# Shaping a minibinder against a Psychromonas oxidoreductase

How does a small helical protein hold on to a surface built largely of loops, where greasy side chains sit beside charged ones? It must cover the first kind without burying the second unpartnered. This site on a molybdopterin-binding oxidoreductase from Psychromonas poses that problem to a 68-residue minibinder.

Target: MLVKRSIKISFLMLYVVLSSCLQASQKALLNISSTSQSVNQEFSLKQLQQLPQQKITAQLPWCNEVNTYEGPLLEDVFKLAGIQGRWLTFTGLDNYQISFDYKSIKEYKPILALQRDGELLSIRTKGPLLLVLPIDQYSELNTPLYHDYMVWQLIKIGVEDVKGSL

Starting binder: MKQEYLDAFYNGLNLALEYEPELTEDQLREIFIDQGLARAKDEGYESEEALIEDLNKGFDEWMKELNQ

Folding the sequences together gives this model.
Amino acid sequence: MLVKRSIKISFLMLYVVLSSCLQASQKALLNISSTSQSVNQEFSLKQLQQLPQQKITAQLPWCNEVNTYEGPLLEDVFKLAGIQGRWLTFTGLDNYQISFDYKSIKEYKPILALQRDGELLSIRTKGPLLLVLPIDQYSELNTPLYHDYMVWQLIKIGVEDVKGSL
Amino acid sequence: MKQEYLDAFYNGLNLALEYEPELTEDQLREIFIDQGLARAKDEGYESEEALIEDLNKGFDEWMKELNQ
Repeated sequence: MLVKRSIKISFLMLYVVLSSCLQASQKALLNISSTSQSVNQEFSLKQLQQLPQQKITAQLPWCNEVNTYEGPLLEDVFKLAGIQGRWLTFTGLDNYQISFDYKSIKEYKPILALQRDGELLSIRTKGPLLLVLPIDQYSELNTPLYHDYMVWQLIKIGVEDVKGSL
Repeated sequence: MKQEYLDAFYNGLNLALEYEPELTEDQLREIFIDQGLARAKDEGYESEEALIEDLNKGFDEWMKELNQ
């Protein structure tokens, strides 16, 4: 009964894994775009790992423990993409979207976390990309508003110069 | 549950399997319930239990389609 379901899922998952492995070597992890700047770029895990990596240690709102997250600064990812702007739109894997002024978080040095406690983030740990703010270092960030900016399973970032471009 | 939520959550499960094909049924269900509790909590359910019950029904339907 349980074995039957696991076997059936395993066969389907094996097929998906083989197909994904043949193509995932070139798969994008993050899309960064701007209509106003005519930018639409995709970045792999390797490209993001080549940027300087920074750490943020915090207990995130959905976690029972303090963890250390590691990844490139959001600022450095934007420099890599050749993009700038004030109005950010973050999109997660489940189509959750939130938009806000980059100025509200820029000085706090947010990161696009790739790792937690030395391990790559997985879907279950809200990866492969997670926006992390230093909410334990800056108490003004430890509110529901800023918690919502830490988008799970991030797949897209839109950047525009003006509010309402969405 | 509104279809727009189900469509988004199902797409998320399909992509989750693309990223991590080893995910078990129980792990996929956990992901689905987490998403539903985060996104649909204000949709007029009598209780968190009622929302979880509806989420489990939605997941069971997705699992049936996956097994076809």

Every structure and every change in binding here is computed, not measured.

The binder's first helix lies against target L93 and I123, while its second passes R124, K126, D94 and W152. All substitutions are in the binder, and each design is compared with the template, the best design so far.

## A16M+E20R

Does A16M+E20R make the binder stick better? No, predicted binding is far worse, and no reliable pose emerges. Binder A16 touches target I123, while loop residue E20 lies against S122 and hydrogen-bonds to the I123 backbone. Methionine may crowd this spot, or arginine may forfeit the bond; the pair cannot tell us which.

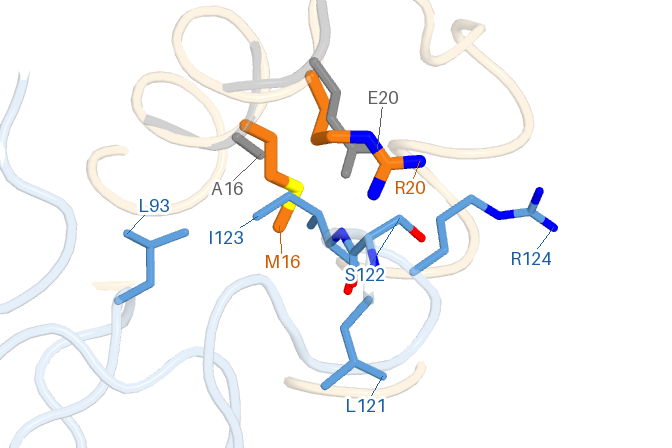
A16M+E20R laid onto the template's pose near target S122, I123 and R124, with old side chains gray, new ones orange and target residues blue. Here and below, any dashes link polar atoms that lie close in one sampled model; the text follows the consensus of the predictions, so the two can differ.

## A38G

Would you class A38G as affinity-enhancing, affinity-reducing or neutral? Affinity-reducing, by prediction. In the second helix, the alanine methyl rests on target W152, whereas glycine keeps no lasting contact. The loss probably reflects that missing packing, and perhaps glycine's tendency to loosen helices.

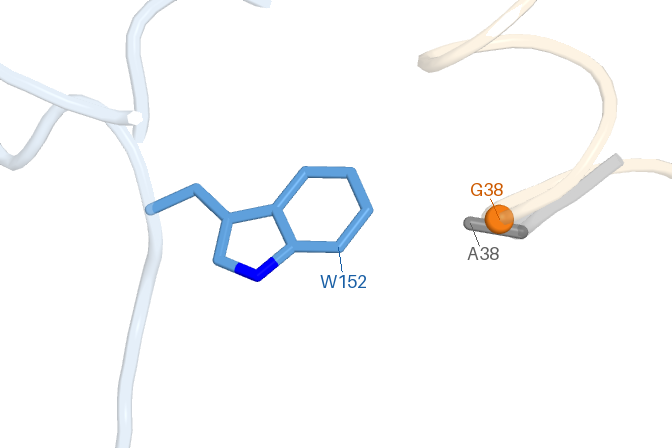
A38G beside target W152.

## P21V+E25W

P21V+E25W binds about as well as the template: true or false? False; it is predicted to bind far worse, with no dependable pose. Neither loop residue P21 nor E25 in the second helix steadily touches the target, so contacts do not explain this. The turn between the binder's helices may be disturbed.

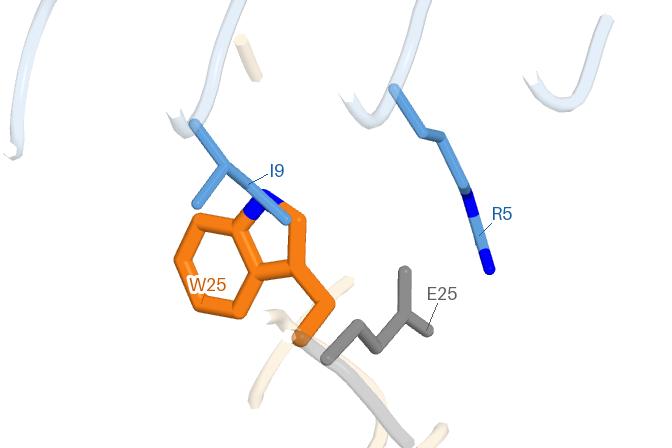
E25W laid onto the template's pose, with target R5 and I9.

## Y19V+Q35T

What happens to affinity with Y19V+Q35T? Predicted affinity falls. Binder Y19, in the first helix, spreads over target L93, I123 and P128, but valine only grazes K27 and P128. Threonine at 35 keeps glutamine's contact with target D94. The lost ring is the likelier cause, though neither substitution is tested alone.

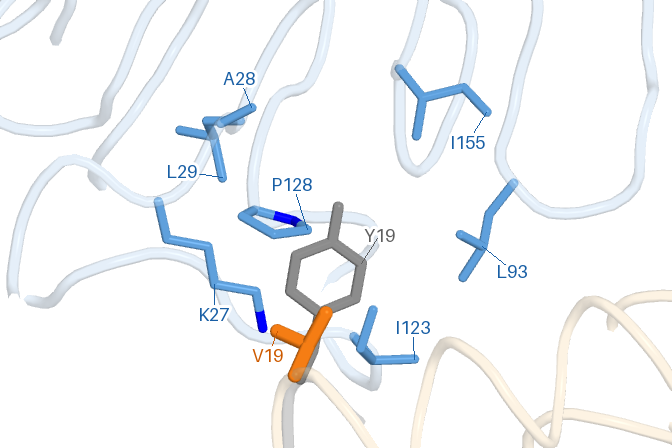
Y19V among target K27, L93, I123 and P128.

## E18Q+L23K

Will E18Q+L23K tighten the binder's hold? No, modelled binding is much worse, and the pose becomes uncertain. In the template, E18 forms a salt bridge with target K27 and loop residue L23 leans on target R124. Glutamine removes the pairing charge, while lysine puts a positive charge near arginine. Either could hurt.

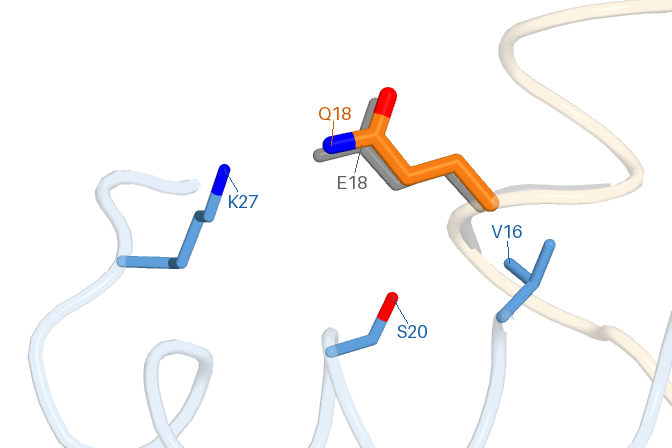
E18Q laid onto the template's pose, with target V16, S20 and K27.

## G12W+R39L

Is G12W+R39L enhancing, reducing or neutral? It strongly reduces predicted affinity, leaving no convincing pose. Binder G12 just brushes target L93 and may have no room for an indole ring. Binder R39 pairs with target D94 and rests on Y96, and leucine cannot replace that salt bridge. Both explanations are plausible.

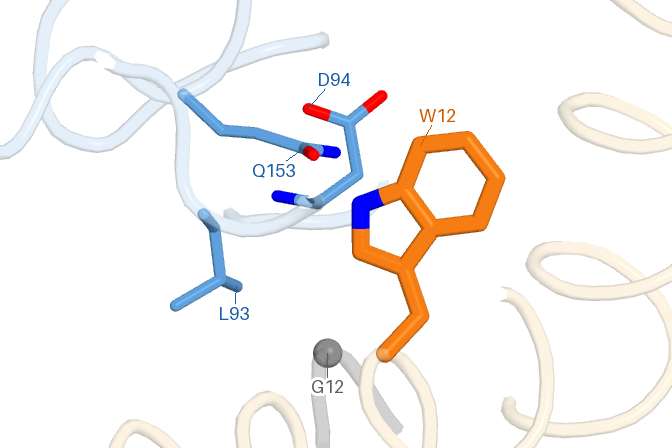
G12W near target L93, D94 and Q153.

## D34E

Suppose someone claims that D34E and the template bind about equally. Is that true? No, the variant is predicted to bind better, and it becomes the template. Both acids reach from the second helix to form a salt bridge with target K126. Glutamate's extra methylene may ease that pairing, and glutamate generally suits helices better than aspartate.

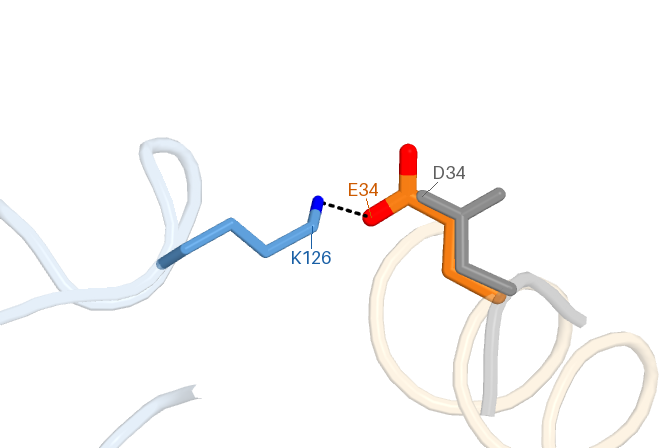
D34E beside target K126.

## A8R

How does affinity respond to A8R? Computed affinity holds steady, so the template stays. Alanine in the first helix scarcely reaches target D94 and N95, while arginine settles against N95. An added contact need not bring a gain, perhaps because pinning down a flexible side chain has a cost.

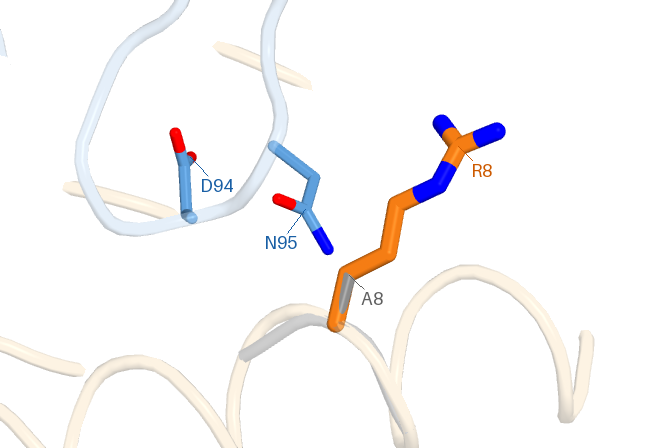
A8R near target D94 and N95, with the old binder laid onto the new pose.

## E34F

Does E34F improve binding? No, it weakens predicted binding. Phenylalanine still lies against target K126, but the salt bridge is gone. Together with D34E, this suggests that the position benefits from a well-placed negative charge more than from bulk.

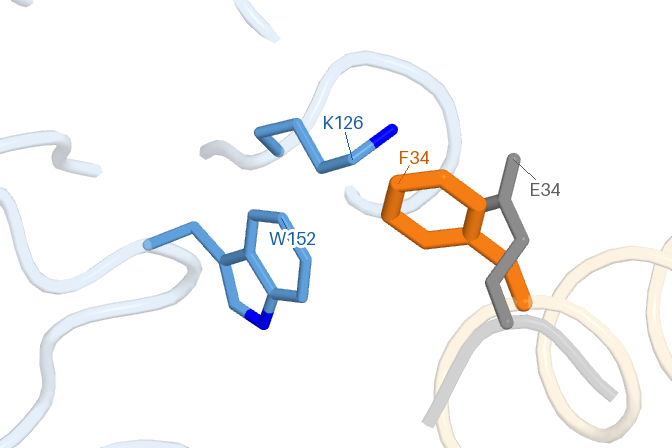
E34F with target K126 and W152.

## I31Y+Q35W

How would you classify I31Y+Q35W? As affinity-enhancing in the prediction, and both substitutions enter the template. Tyrosine at 31 covers target I123 and R124, as isoleucine does. Tryptophan at 35 keeps glutamine's contact with target D94, reaches L93 and hydrogen-bonds to Q153. Meanwhile, binder Y19 loses target I123, and binder Q27 loses R124. The indole, offering both a broad surface and a hydrogen-bond donor, is the likelier contributor, but it is not isolated here.

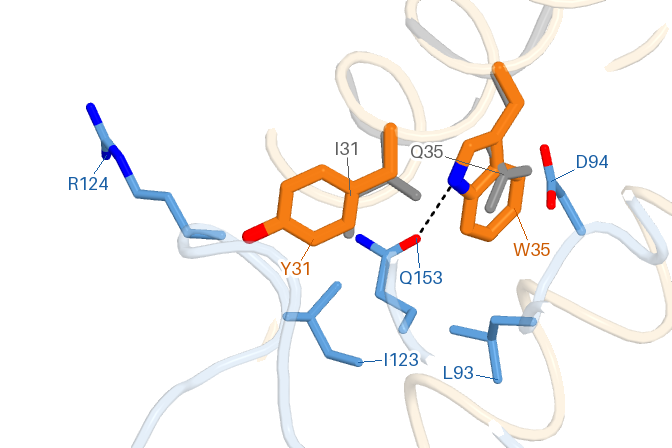
I31Y+Q35W near target L93, D94, I123, R124 and Q153, with the old binder laid onto the new pose.

## A8R again

On this template, A8R leaves binding about equal: true or false? True, as modelled, and it is not kept. Alanine now already touches target N95. Arginine retains that contact and adds a backbone hydrogen bond with N95 as the pose shifts, yet no clear benefit follows.

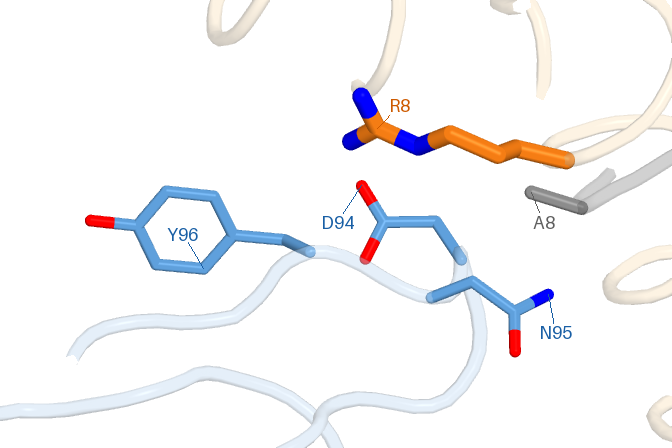
A8R with target D94, N95 and Y96.

## E34M+W35K

What does E34M+W35K do to affinity? Predicted affinity drops sharply, and no trustworthy pose remains. Methionine cannot reproduce the salt bridge to target K126 made by binder E34, which by now also touches W152. Lysine lacks the broad ring that W35 lays on target L93 and D94. Losing these neighboring supports together may be too much.

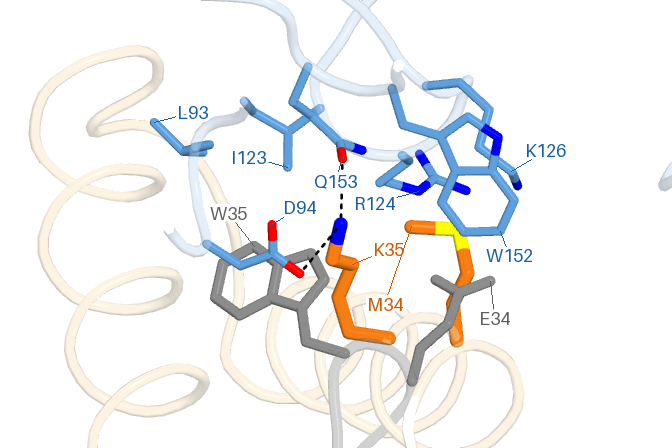
E34M+W35K near target L93, D94, K126, W152 and Q153.

## A16M+Y19I

Does A16M+Y19I give a better grip? No, a far poorer one is predicted. Methionine keeps alanine's contact with target I123 and adds L93, while isoleucine trades tyrosine's contacts with L93 and P128 for I123. Every design so far with methionine at 16 or without the ring at 19 fares worse, but always with a second substitution, so blame remains uncertain.

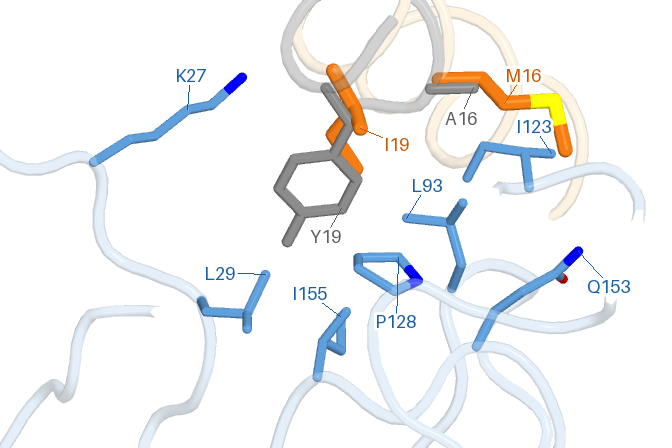
A16M+Y19I near target L93, I123 and P128.

## L15F+E22D

Is L15F+E22D helpful, harmful or neutral for affinity? Neutral by prediction, so the template stands. Leucine at 15 touches target L93, and phenylalanine extends to L29, P128 and I155 as well. Loop position 22 makes no steady contact with either acid.

The pose shifts, however. Binder Y19 regains target I123 and hydrogen-bonds to the L121 backbone, but binder E20 stops packing against I123, and E34 and A38 leave W152. These gains and losses may cancel.

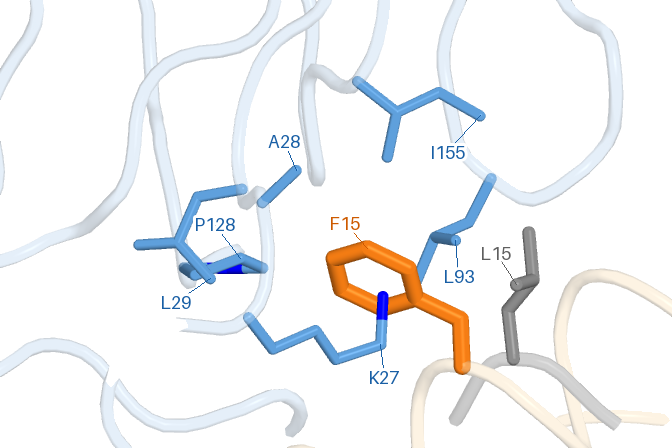
L15F among target L29, L93, P128 and I155.

## A8R+Y31I

A8R+Y31I and the template bind about equally: true or false? False; the variant is expected to bind better and becomes the template. Arginine keeps alanine's contact with target N95 and hydrogen-bonds to the D94 backbone. The restored isoleucine, like tyrosine, covers target I123 and R124. Binder Y19 recovers I123, and binder L23 and Q27 return to R124, although E34 loses W152.

Since A8R alone is neutral, the smaller residue at 31 may be letting its neighbors settle, though the two substitutions could also cooperate.

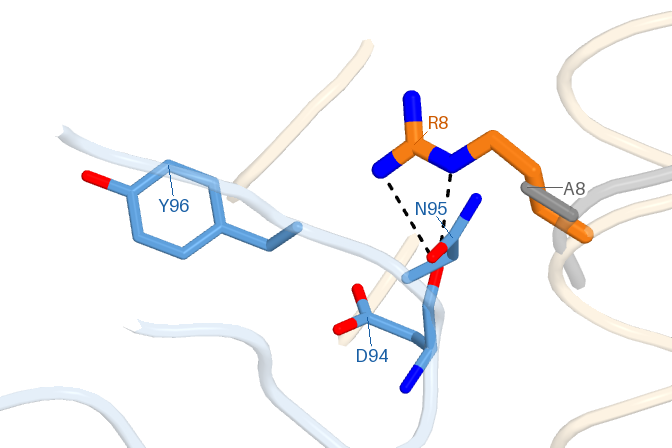
A8R near target D94, N95 and Y96.

## E25D

What happens to affinity when E25D is introduced? Predicted affinity barely moves, and the template is unchanged. Neither acid, early in the second helix, holds a contact with the target, so shortening the side chain while keeping its charge apparently matters little.

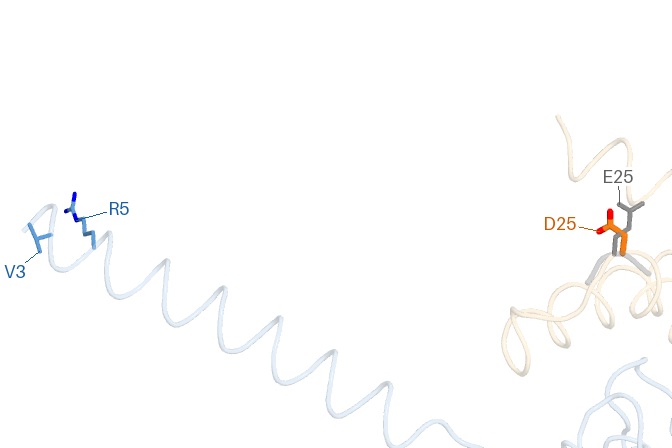
E25D with target V3 and R5.

## What this target wants

The best design overall carries A8R+D34E+Q35W. It is predicted to bind far better than the start, with a confidently modelled interface.

Final binder: MKQEYLDRFYNGLNLALEYEPELTEDQLREIFIEWGLARAKDEGYESEEALIEDLNKGFDEWMKELNQ

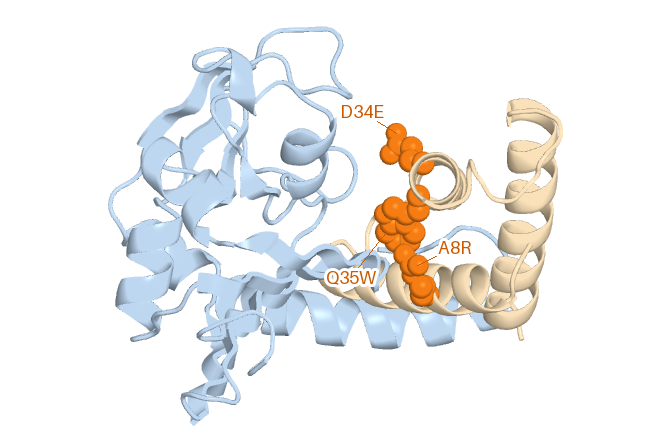
The final complex, with the target pale blue, the binder pale orange and side chains that differ from the start as orange spheres.

The predictions favor a closely fitted hydrophobic center. Binder L15, A16, Y19 and I31 cover target L93 and I123, with an aromatic ring apparently preferred at 19 and compact residues at 16 and 31. Tryptophan at 35 spans target L93, D94 and W152 and hydrogen-bonds to Q153, while alanine at 38 supplies a methyl against W152.

Around that center, they favor complementary charges: binder E18 for target K27, E30 for R124, E34 for K126 and R39 for D94. The evidence is clearest at 34, where glutamate outperforms both aspartate and phenylalanine. Binder E20 holds the target's I123 backbone, and R8 reaches the D94 backbone, though it brings no predicted gain alone.

They disfavor glycine at 38 and the loss of charge at 34. More tentatively, because the evidence comes from paired substitutions, avoid shrinking 19, adding bulk at 12 or 16, removing the other salt bridges, or remodelling the turn between the helices.